# Minibinder design against a DUF3156 family protein from Aneurinibacillus migulanus

Target sequence: MGVYSAIDNRAVKTLSAVAQEFEAGIPIRTCAEGKVMFGGEKLGVQHLTASYKVISKWMGRVYVYTWQFFLVDVSFPSNALITLKYSGKIGGRKSARFVSKSADVKHIIEKLNQDKKIKEICERIDFETIHIKYIEEKQSWCVEMRPNYGDFIWILLPPVFYSRRPNKKEVESTIQLIGQLSKYLGNASV

Starting 64-residue minibinder: MKITEKQAKDIAELLYYLTRRLEDPEEKQAAYNVQNRFLNMLPDDDEYKRNSREYFRKMGLKDQ

Computed backbone of the complex, before any changes:
């Protein structure tokens, strides 16, 4: 068993441990092959998963904790992409905003950016990415979120093993965010 | 030891994630300082170098 197999095994255990922090709020359905499937029905979403996206480099790996979920069988005029952006002065407070080049999502973006709770969550967690995509071919919204928690990081030089589980506030905030995004996307697609 | 620009960039990319995820300000600053040593091996006009530094400077980290 090589060094990478041992690291992959530790990453799988870390993914499971992070996902279990959410179990009280979102039931876990399956946990296999580096992916955790949750029951998202009470949040109004389908195919709610957590998994690691792997960044493999010369002297290390980052297993990036990634949420994904869908709103299926919904109608929207065209393909669209909404992304989360942070702005602010160097050394100052950052501010989160959703942006898009897609004209058809303007009303969605306005509602997202007016929601103080969503903004507070995004500023608290400091997401690497939130991508909200409408896929016309699938008649579905696909949301991908990479929070500032849950990663497993291995670097050989300098020697580092690092992971961090979400605290209770981050767990609650993430669940609330999924539900709020689902609500706004569902309302706009009718 | 002599490393290539690509190897330095790879290490800097791993350290970017570590620096972002660390919660303790002193540890976060120390990780950023290490990342900067590898970023300094990249050309001044490298897009990743500029973007990574801009991100951490907005978080209040200092180039040291």
């Amino acid at each position: 068993m090589g060094v990478y197999s041992a690291i992959d095994n530790r990453a799988v255990k870390t993914l499971s441990a992070v996902a279990q922090e959410f179990e009280a709020g979102i039931p876990i359905r399956t946990c296999a092959e580096g992916k955790v499937m949750f029951g998202g029905e009470k949040l109004g979403v389908q195919h709610l998963t957590a998994s690691y996206k792997v960044i493999s480099k010369w002297m290390g790996r980052v297993y990036v904790y990634t949420w994904q979920f869908f709103l299926v069988d919904v109608s929207f005029p065209s393909n669209a992409l909404i992304t989360l952006k942070y702005s602010g002065k160097i050394g100052g407070r950052k501010s989160a905003r959703f942006v898009s080049k897609s004209a058809d999502v303007k009303h969605i973006i306005e509602k997202l950016n007016q929601d103080k709770k969503i903004k507070e969550i995004c500023e608290r967690i400091d997401f690497e990415t939130i991508h909200i995509k409408y896929i016309e071919e699938k008649q579905s919204w696909c949301v991908e979120m990479r929070p500032n928690y849950g990663d497993f990081i291995w670097i050989l030089l300098p020697p580092v093993f690092y992971s961090r589980r979400p605290n209770k506030k981050e767990v609650e905030s993430t669940i609330q965010l999924i539900g709020q995004l689902s609500k706004y996307l569902g309302n706009a697609s009718v | 030891m002599k490393i290539t620009e690509k190897q330095a960039k790879d290490i800097a990319e791993l350290l970017y994630y570590l620096t972002r995820r660390l919660e303790d300000p002193e540890e976060k600053q120390a990780a950023y300082n290490v990342q900067n040593r590898f970023l300094n091996m990249l050309p001044d006009d490298d897009e990743y170098k500029r973007n990574s530094r801009e991100y951490f400077r907005k978080m209040g980290l200092k180039d040291q």

All structures and binding changes described here were computed, and none was measured in the lab.

## Leu22Met

With Leu22Met, the binder was predicted to hold the target about as before. In the loop after the binder's first helix, either hydrophobic side chain rested against target Tyr162. The starting design remained the current lead.

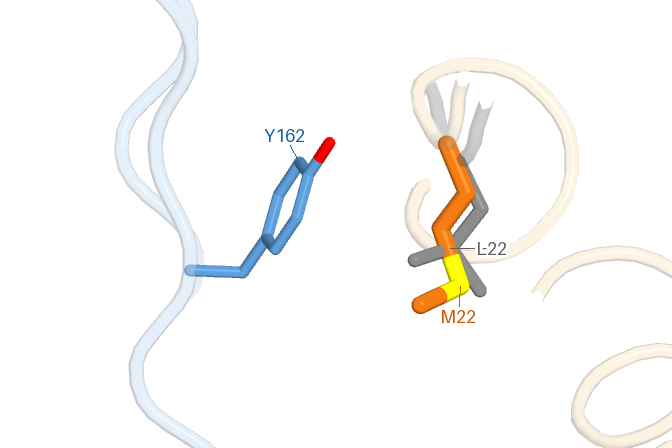
Leu22Met beside target Tyr162, with the old side chain in gray, the new one in orange and target residues in blue. Here and below, any dashes link polar atoms that lie close in one sampled model; a bond that most other predictions lack is treated as absent in the text.

## Ile11Gln

Ile11Gln was predicted to benefit binding greatly, and it became the current lead. In the binder's first helix, Ile11 had only grazed target Leu157. Glutamine settled against target Trp58 and Met59 and hydrogen-bonded to the backbone of Met59 and Leu157. Its amide probably suited these loops because their backbone offered polar partners that isoleucine could not use. Binder Ile3, Leu15 and Leu18 also gained packing.

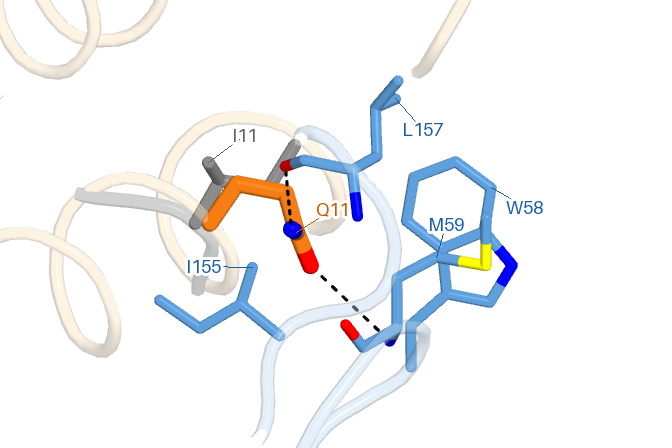
Ile11Gln with target Trp58, Met59, Ile155 and Leu157.

## Gln11Ile + Asn33Asp + Met41Leu + Tyr55Lys

Predicted binding stayed put with this set, which was not kept. Restoring the binder's Ile11 removed the backbone hydrogen bonds, while the other replacements made no lasting target contact. Binder Tyr16 picked up a hydrogen bond to target Glu128 as binder Tyr17 lost one. The contacts did not explain why giving up glutamine cost so little here, so its value may depend on context.

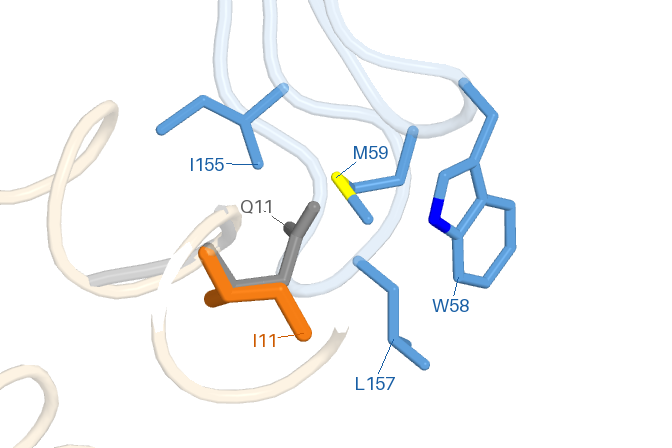
Gln11Ile with target Trp58, Met59, Ile155 and Leu157.

## Leu14Trp + Leu15Trp + Leu18Val + Leu22Ile

Modelled binding dropped sharply for this variant, and it was discarded. The binder's leucines had covered a largely hydrophobic stretch including target Gly60, Ile153, Ile155, Pro158, Val160 and Tyr162. Afterward, the binder could not be placed reliably. Bulky tryptophans may have crowded the surface while valine left a gap, but no single replacement could be blamed.

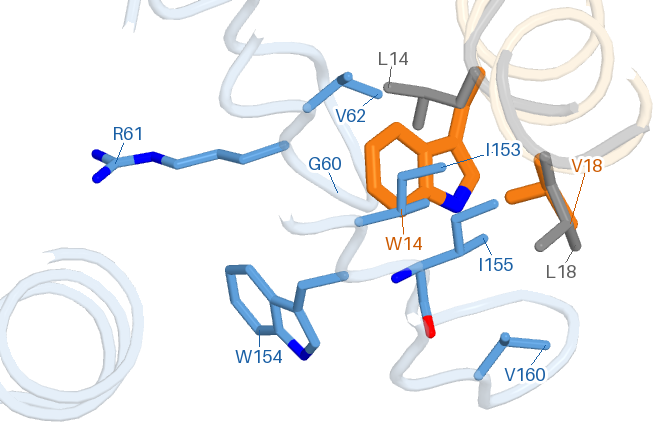
Leu14Trp and Leu18Val laid onto the earlier design's pose, with target Gly60, Arg61, Val62, Ile153, Trp154, Ile155 and Val160.

## Glu23Gln

The Glu23Gln variant was expected to bind more tightly and became the current lead. This binder loop position gave up a salt bridge to target Arg164 but still lay against it. In the starting design, Glu23 had also sat near target Glu170, so a neutral amide may have relieved repulsion between like charges.

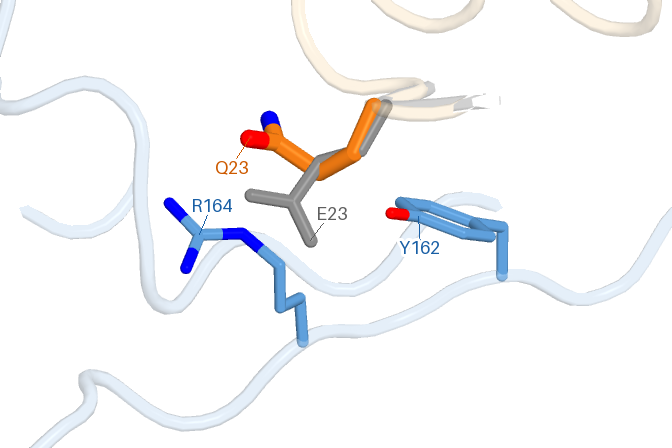
Glu23Gln with target Tyr162 and Arg164.

## Asp10Glu

With Asp10Glu in place, computed binding was essentially unchanged, and the current lead stood. The longer acid on the binder's first helix still touched target Lys57, but traded the salt bridge for a hydrogen bond to the backbone of target Trp58, apparently an even exchange.

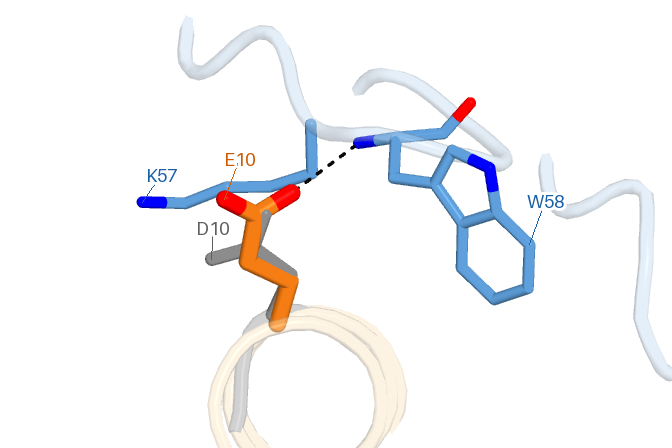
Asp10Glu with target Lys57 and Trp58.

## Glu13Asp

Glu13Asp was likely neutral for predicted binding and was not adopted. The shorter acid preserved the salt bridge to target Lys57, suggesting that either length served. One helical turn away, binder Asp10 shifted from its own bridge with Lys57 to the backbone of target Trp58.

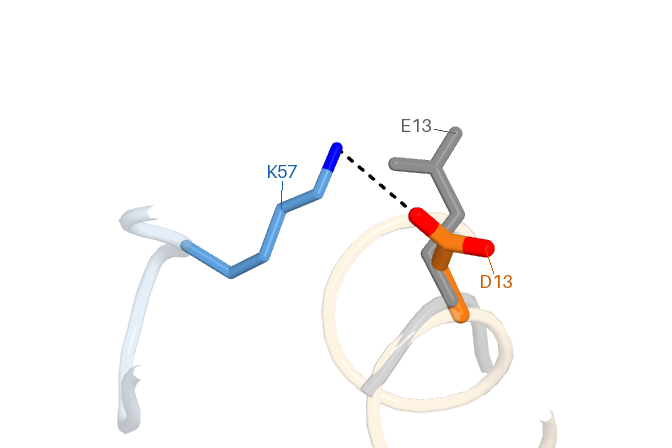
Glu13Asp with target Lys57.

## Lys58Glu

For Lys58Glu, predicted binding barely moved, so the current lead stayed. In the binder's third helix, lysine had only brushed target Lys89, Ile90 and Gly91, and glutamate only brushed target Gly88. Such loose contact probably made the charge reversal unimportant.

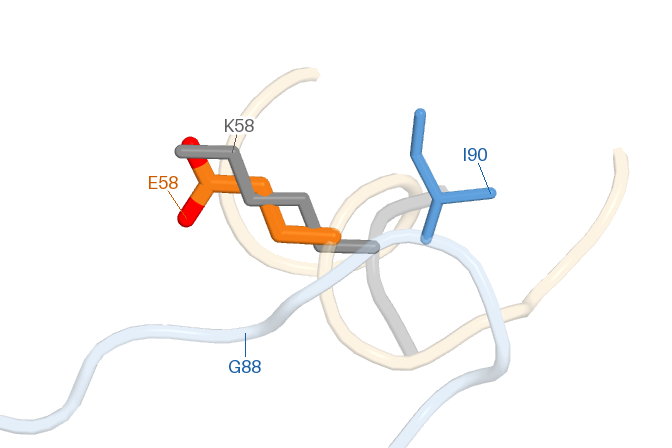
Lys58Glu with target Gly88 and Ile90.

## Arg21Tyr

Binding fell in the prediction for Arg21Tyr, which was dropped. At the end of the binder's first helix, arginine had formed salt bridges with target Glu128 and Asp151. Tyrosine spread over more of the surface and hydrogen-bonded to the backbone of target Gly150, Asp151 and Arg164. That broader contact apparently could not replace a positive charge between the acids.

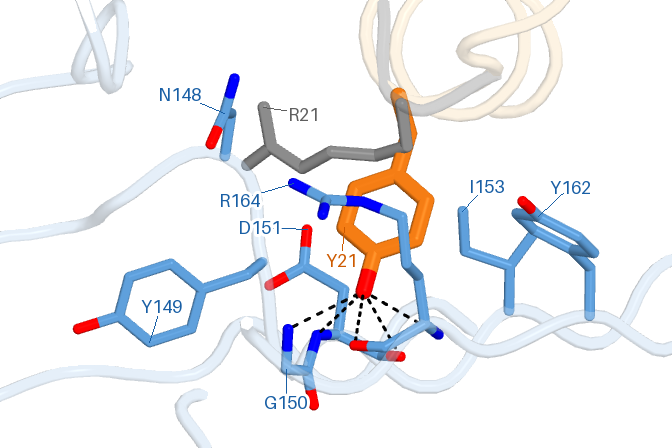
Arg21Tyr with target Asn148, Tyr149, Gly150, Asp151, Ile153, Tyr162 and Arg164.

## Gln7Tyr + Tyr17Met + Arg20Phe + Gln23Trp

This variant was expected to bind far more weakly than the current lead and was set aside. In the binder, Gln7 had touched target Trp58, Tyr17 had hydrogen-bonded to target Glu128, Arg20 had paired with target Asp126, and Gln23 had leaned on target Arg164. No trustworthy pose emerged after the change. Exchanging polar groups for hydrophobic bulk may have suited this charged surface poorly, though the individual effects were unresolved.

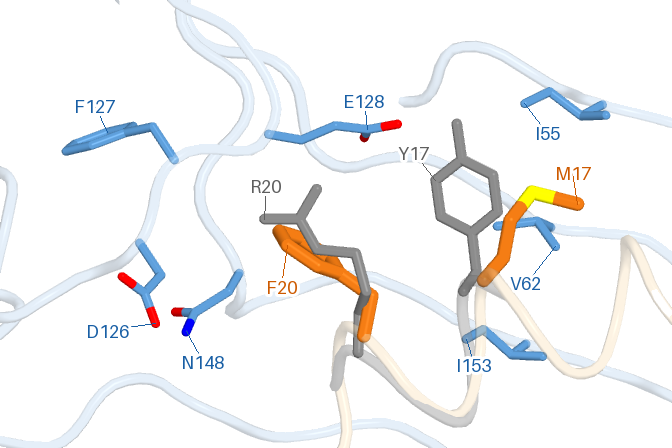
Tyr17Met and Arg20Phe with target Ile55, Val62, Asp126, Phe127, Glu128, Asn148 and Ile153.

## Arg57Tyr

Once Arg57Tyr was introduced, the binder was modelled to bind much as before, and the replacement was not retained. On the binder's third helix, the ring packed against target Ile90, which arginine had scarcely reached. Extra contact at this edge seemed to add little.

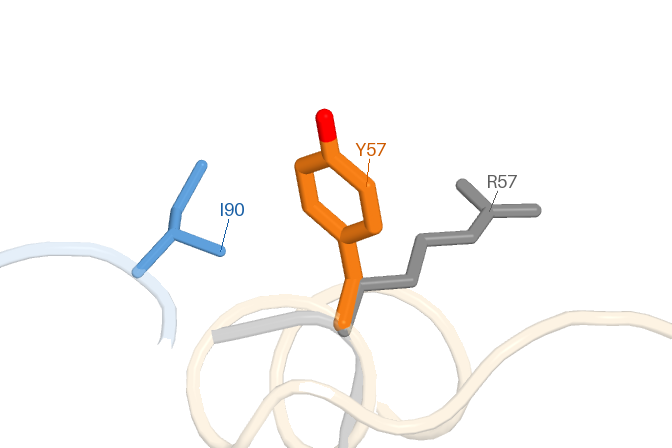
Arg57Tyr with target Ile90.

## Asp10Trp

Asp10Trp was predicted to harm binding and was left behind. Tryptophan lay against target Lys57 and Trp58 without aspartate's salt bridge, and binder Gln11 lost its hydrogen bond to target Met59. Since glutamate had given up the same bridge harmlessly, the likelier problem was the ring's bulk or the absence of an acid.

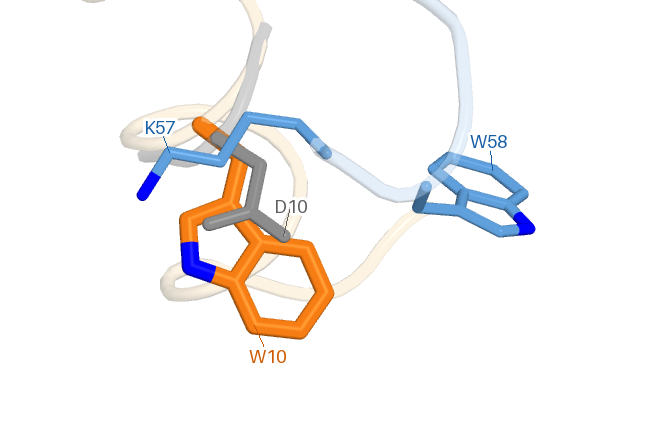
Asp10Trp with target Lys57 and Trp58.

## Leu14Phe

Computed binding went down steeply with Leu14Phe, so leucine stayed. Both side chains packed against target Lys57, Gly60 and Ile155, but the ring touched Val62 in place of Arg61. Binder Gln11 and Arg21 lost hydrogen bonds to the backbone of target Met59 and Pro147, respectively. Leucine probably fitted closely over Gly60, where a larger ring disturbed the seating of the helix.

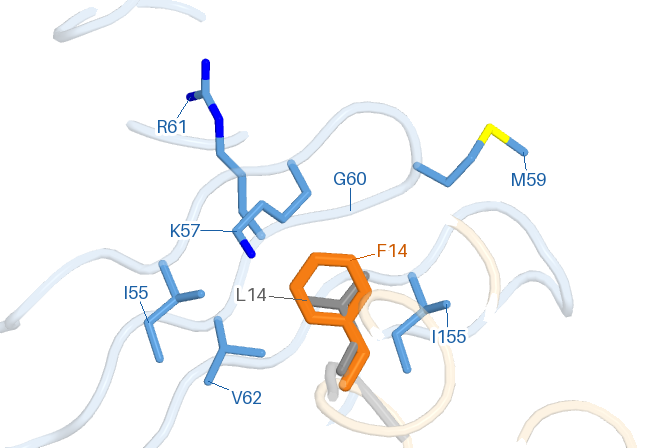
Leu14Phe with target Ile55, Lys57, Met59, Gly60, Arg61, Val62 and Ile155.

## Gln11Ile + Leu22Gln + Gln23Glu + Gln35Ala

Modelled binding dropped heavily with this combination, which was not carried forward. The binder's Ile11 lacked glutamine's backbone hydrogen bonds, and its Glu23 regained the bridge to target Arg164 while sitting near target Glu170. Binder Gln22 still touched target Tyr162, and position 35 stayed off the interface. Undoing earlier gains plausibly contributed, although Ile11 had been tolerated in another combination.

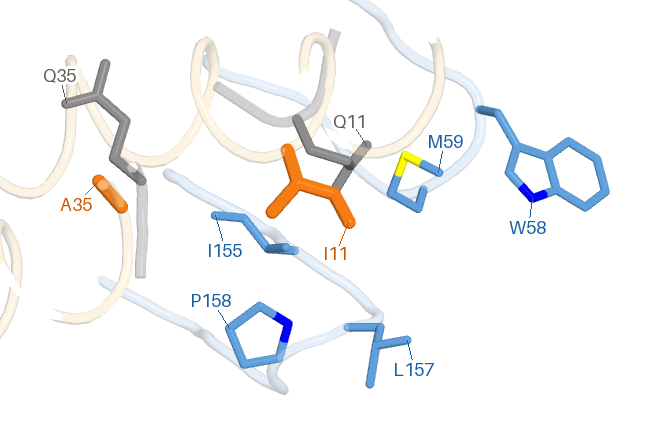
Gln11Ile and Gln35Ala, with target Trp58, Met59, Ile155, Leu157 and Pro158.

## Tyr17Ile + Val34Ala + Tyr48Phe + Glu54Ala

This variant was expected to bind more tightly and became the current lead. Binder Tyr17 had touched target Ile55, Val62, Val64 and Glu128, whereas isoleucine touched only Val62. Binder Arg20 switched its salt bridge from target Asp126 to Glu128, perhaps using room the ring had vacated. On the binder's other helices, Ala34 drew back from target Pro158, and positions 48 and 54 made no persistent contact. The gain could not be assigned to any one replacement.

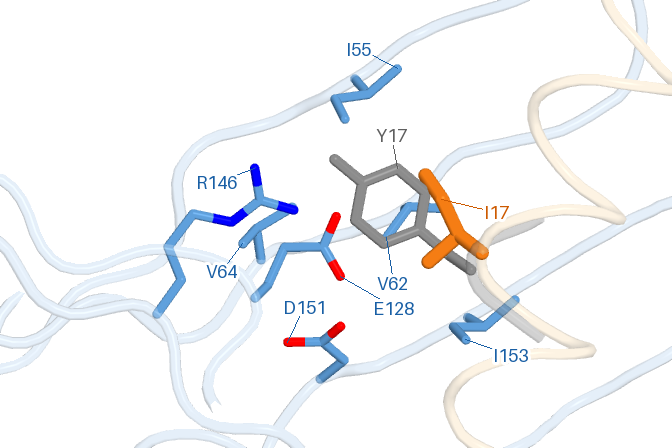
Tyr17Ile with target Ile55, Val62, Val64, Glu128, Arg146, Asp151 and Ile153.

## Gln11Arg + Glu13Leu + Leu14Ile + Gln23Asn

With these replacements, the binder was predicted to bind far more loosely, and the current lead was kept. Binder Arg11 still hydrogen-bonded to the target's loop backbone, but Leu13 could not form a salt bridge with target Lys57, and Asn23 hardly reached target Arg164. Binder Ile14 added contact with target Val62, while binder Leu15, Leu18 and Arg21 lost packing. A shifted helix was a plausible cause, with the responsible replacement unknown.

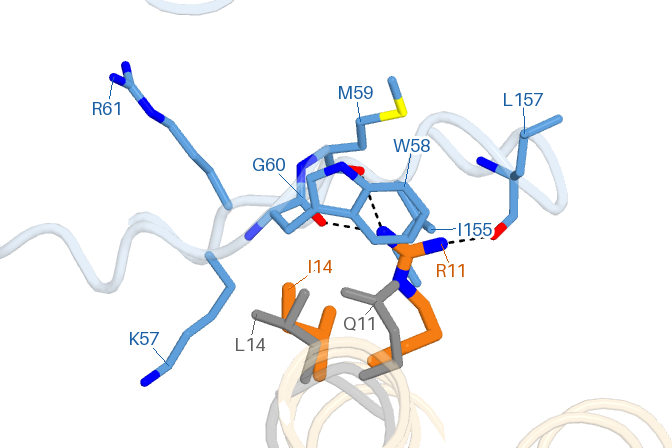
Leu14Ile and Gln11Arg with target Lys57, Trp58, Met59, Gly60, Arg61, Ile155 and Leu157.

## The final design

The best design carried Ile11Gln + Tyr17Ile + Glu23Gln + Val34Ala + Tyr48Phe + Glu54Ala. It was predicted to bind far better than the starting design, with a confidently modelled interface.

Final sequence: MKITEKQAKDQAELLYILTRRLQDPEEKQAAYNAQNRFLNMLPDDDEFKRNSRAYFRKMGLKDQ

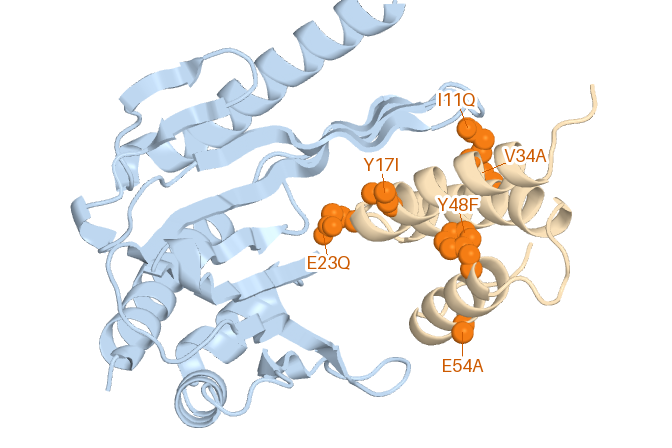
The final complex, with the target in pale blue, the binder in pale orange and side chains that differ from the start as orange spheres.

## What this target wants from a binder

The predictions favored an interface carried by the binder's first helix and the loop after it. At its center, binder Leu14, Leu15 and Leu18 covered the hydrophobic surface around target Ile155. Binder position 14 appeared especially sensitive to shape, as every variant that replaced its leucine fared much worse.

Around that center, the predictions favored binder Gln11 for reaching the backbone of target Met59 and Leu157, Arg21 for pairing with target Glu128 and Asp151, and neutral Gln23 beside target Arg164. Either acid served at binder positions 10 and 13, near target Lys57. Binder Ile17, with Arg20 bridging to target Glu128, was favored as part of a group of replacements.

Binder position 22 tolerated methionine, and the changes tried at 57 and 58 mattered little. The predictions argued against aromatic replacements at binder positions 10, 14 and 21, even where the ring touched more of the target.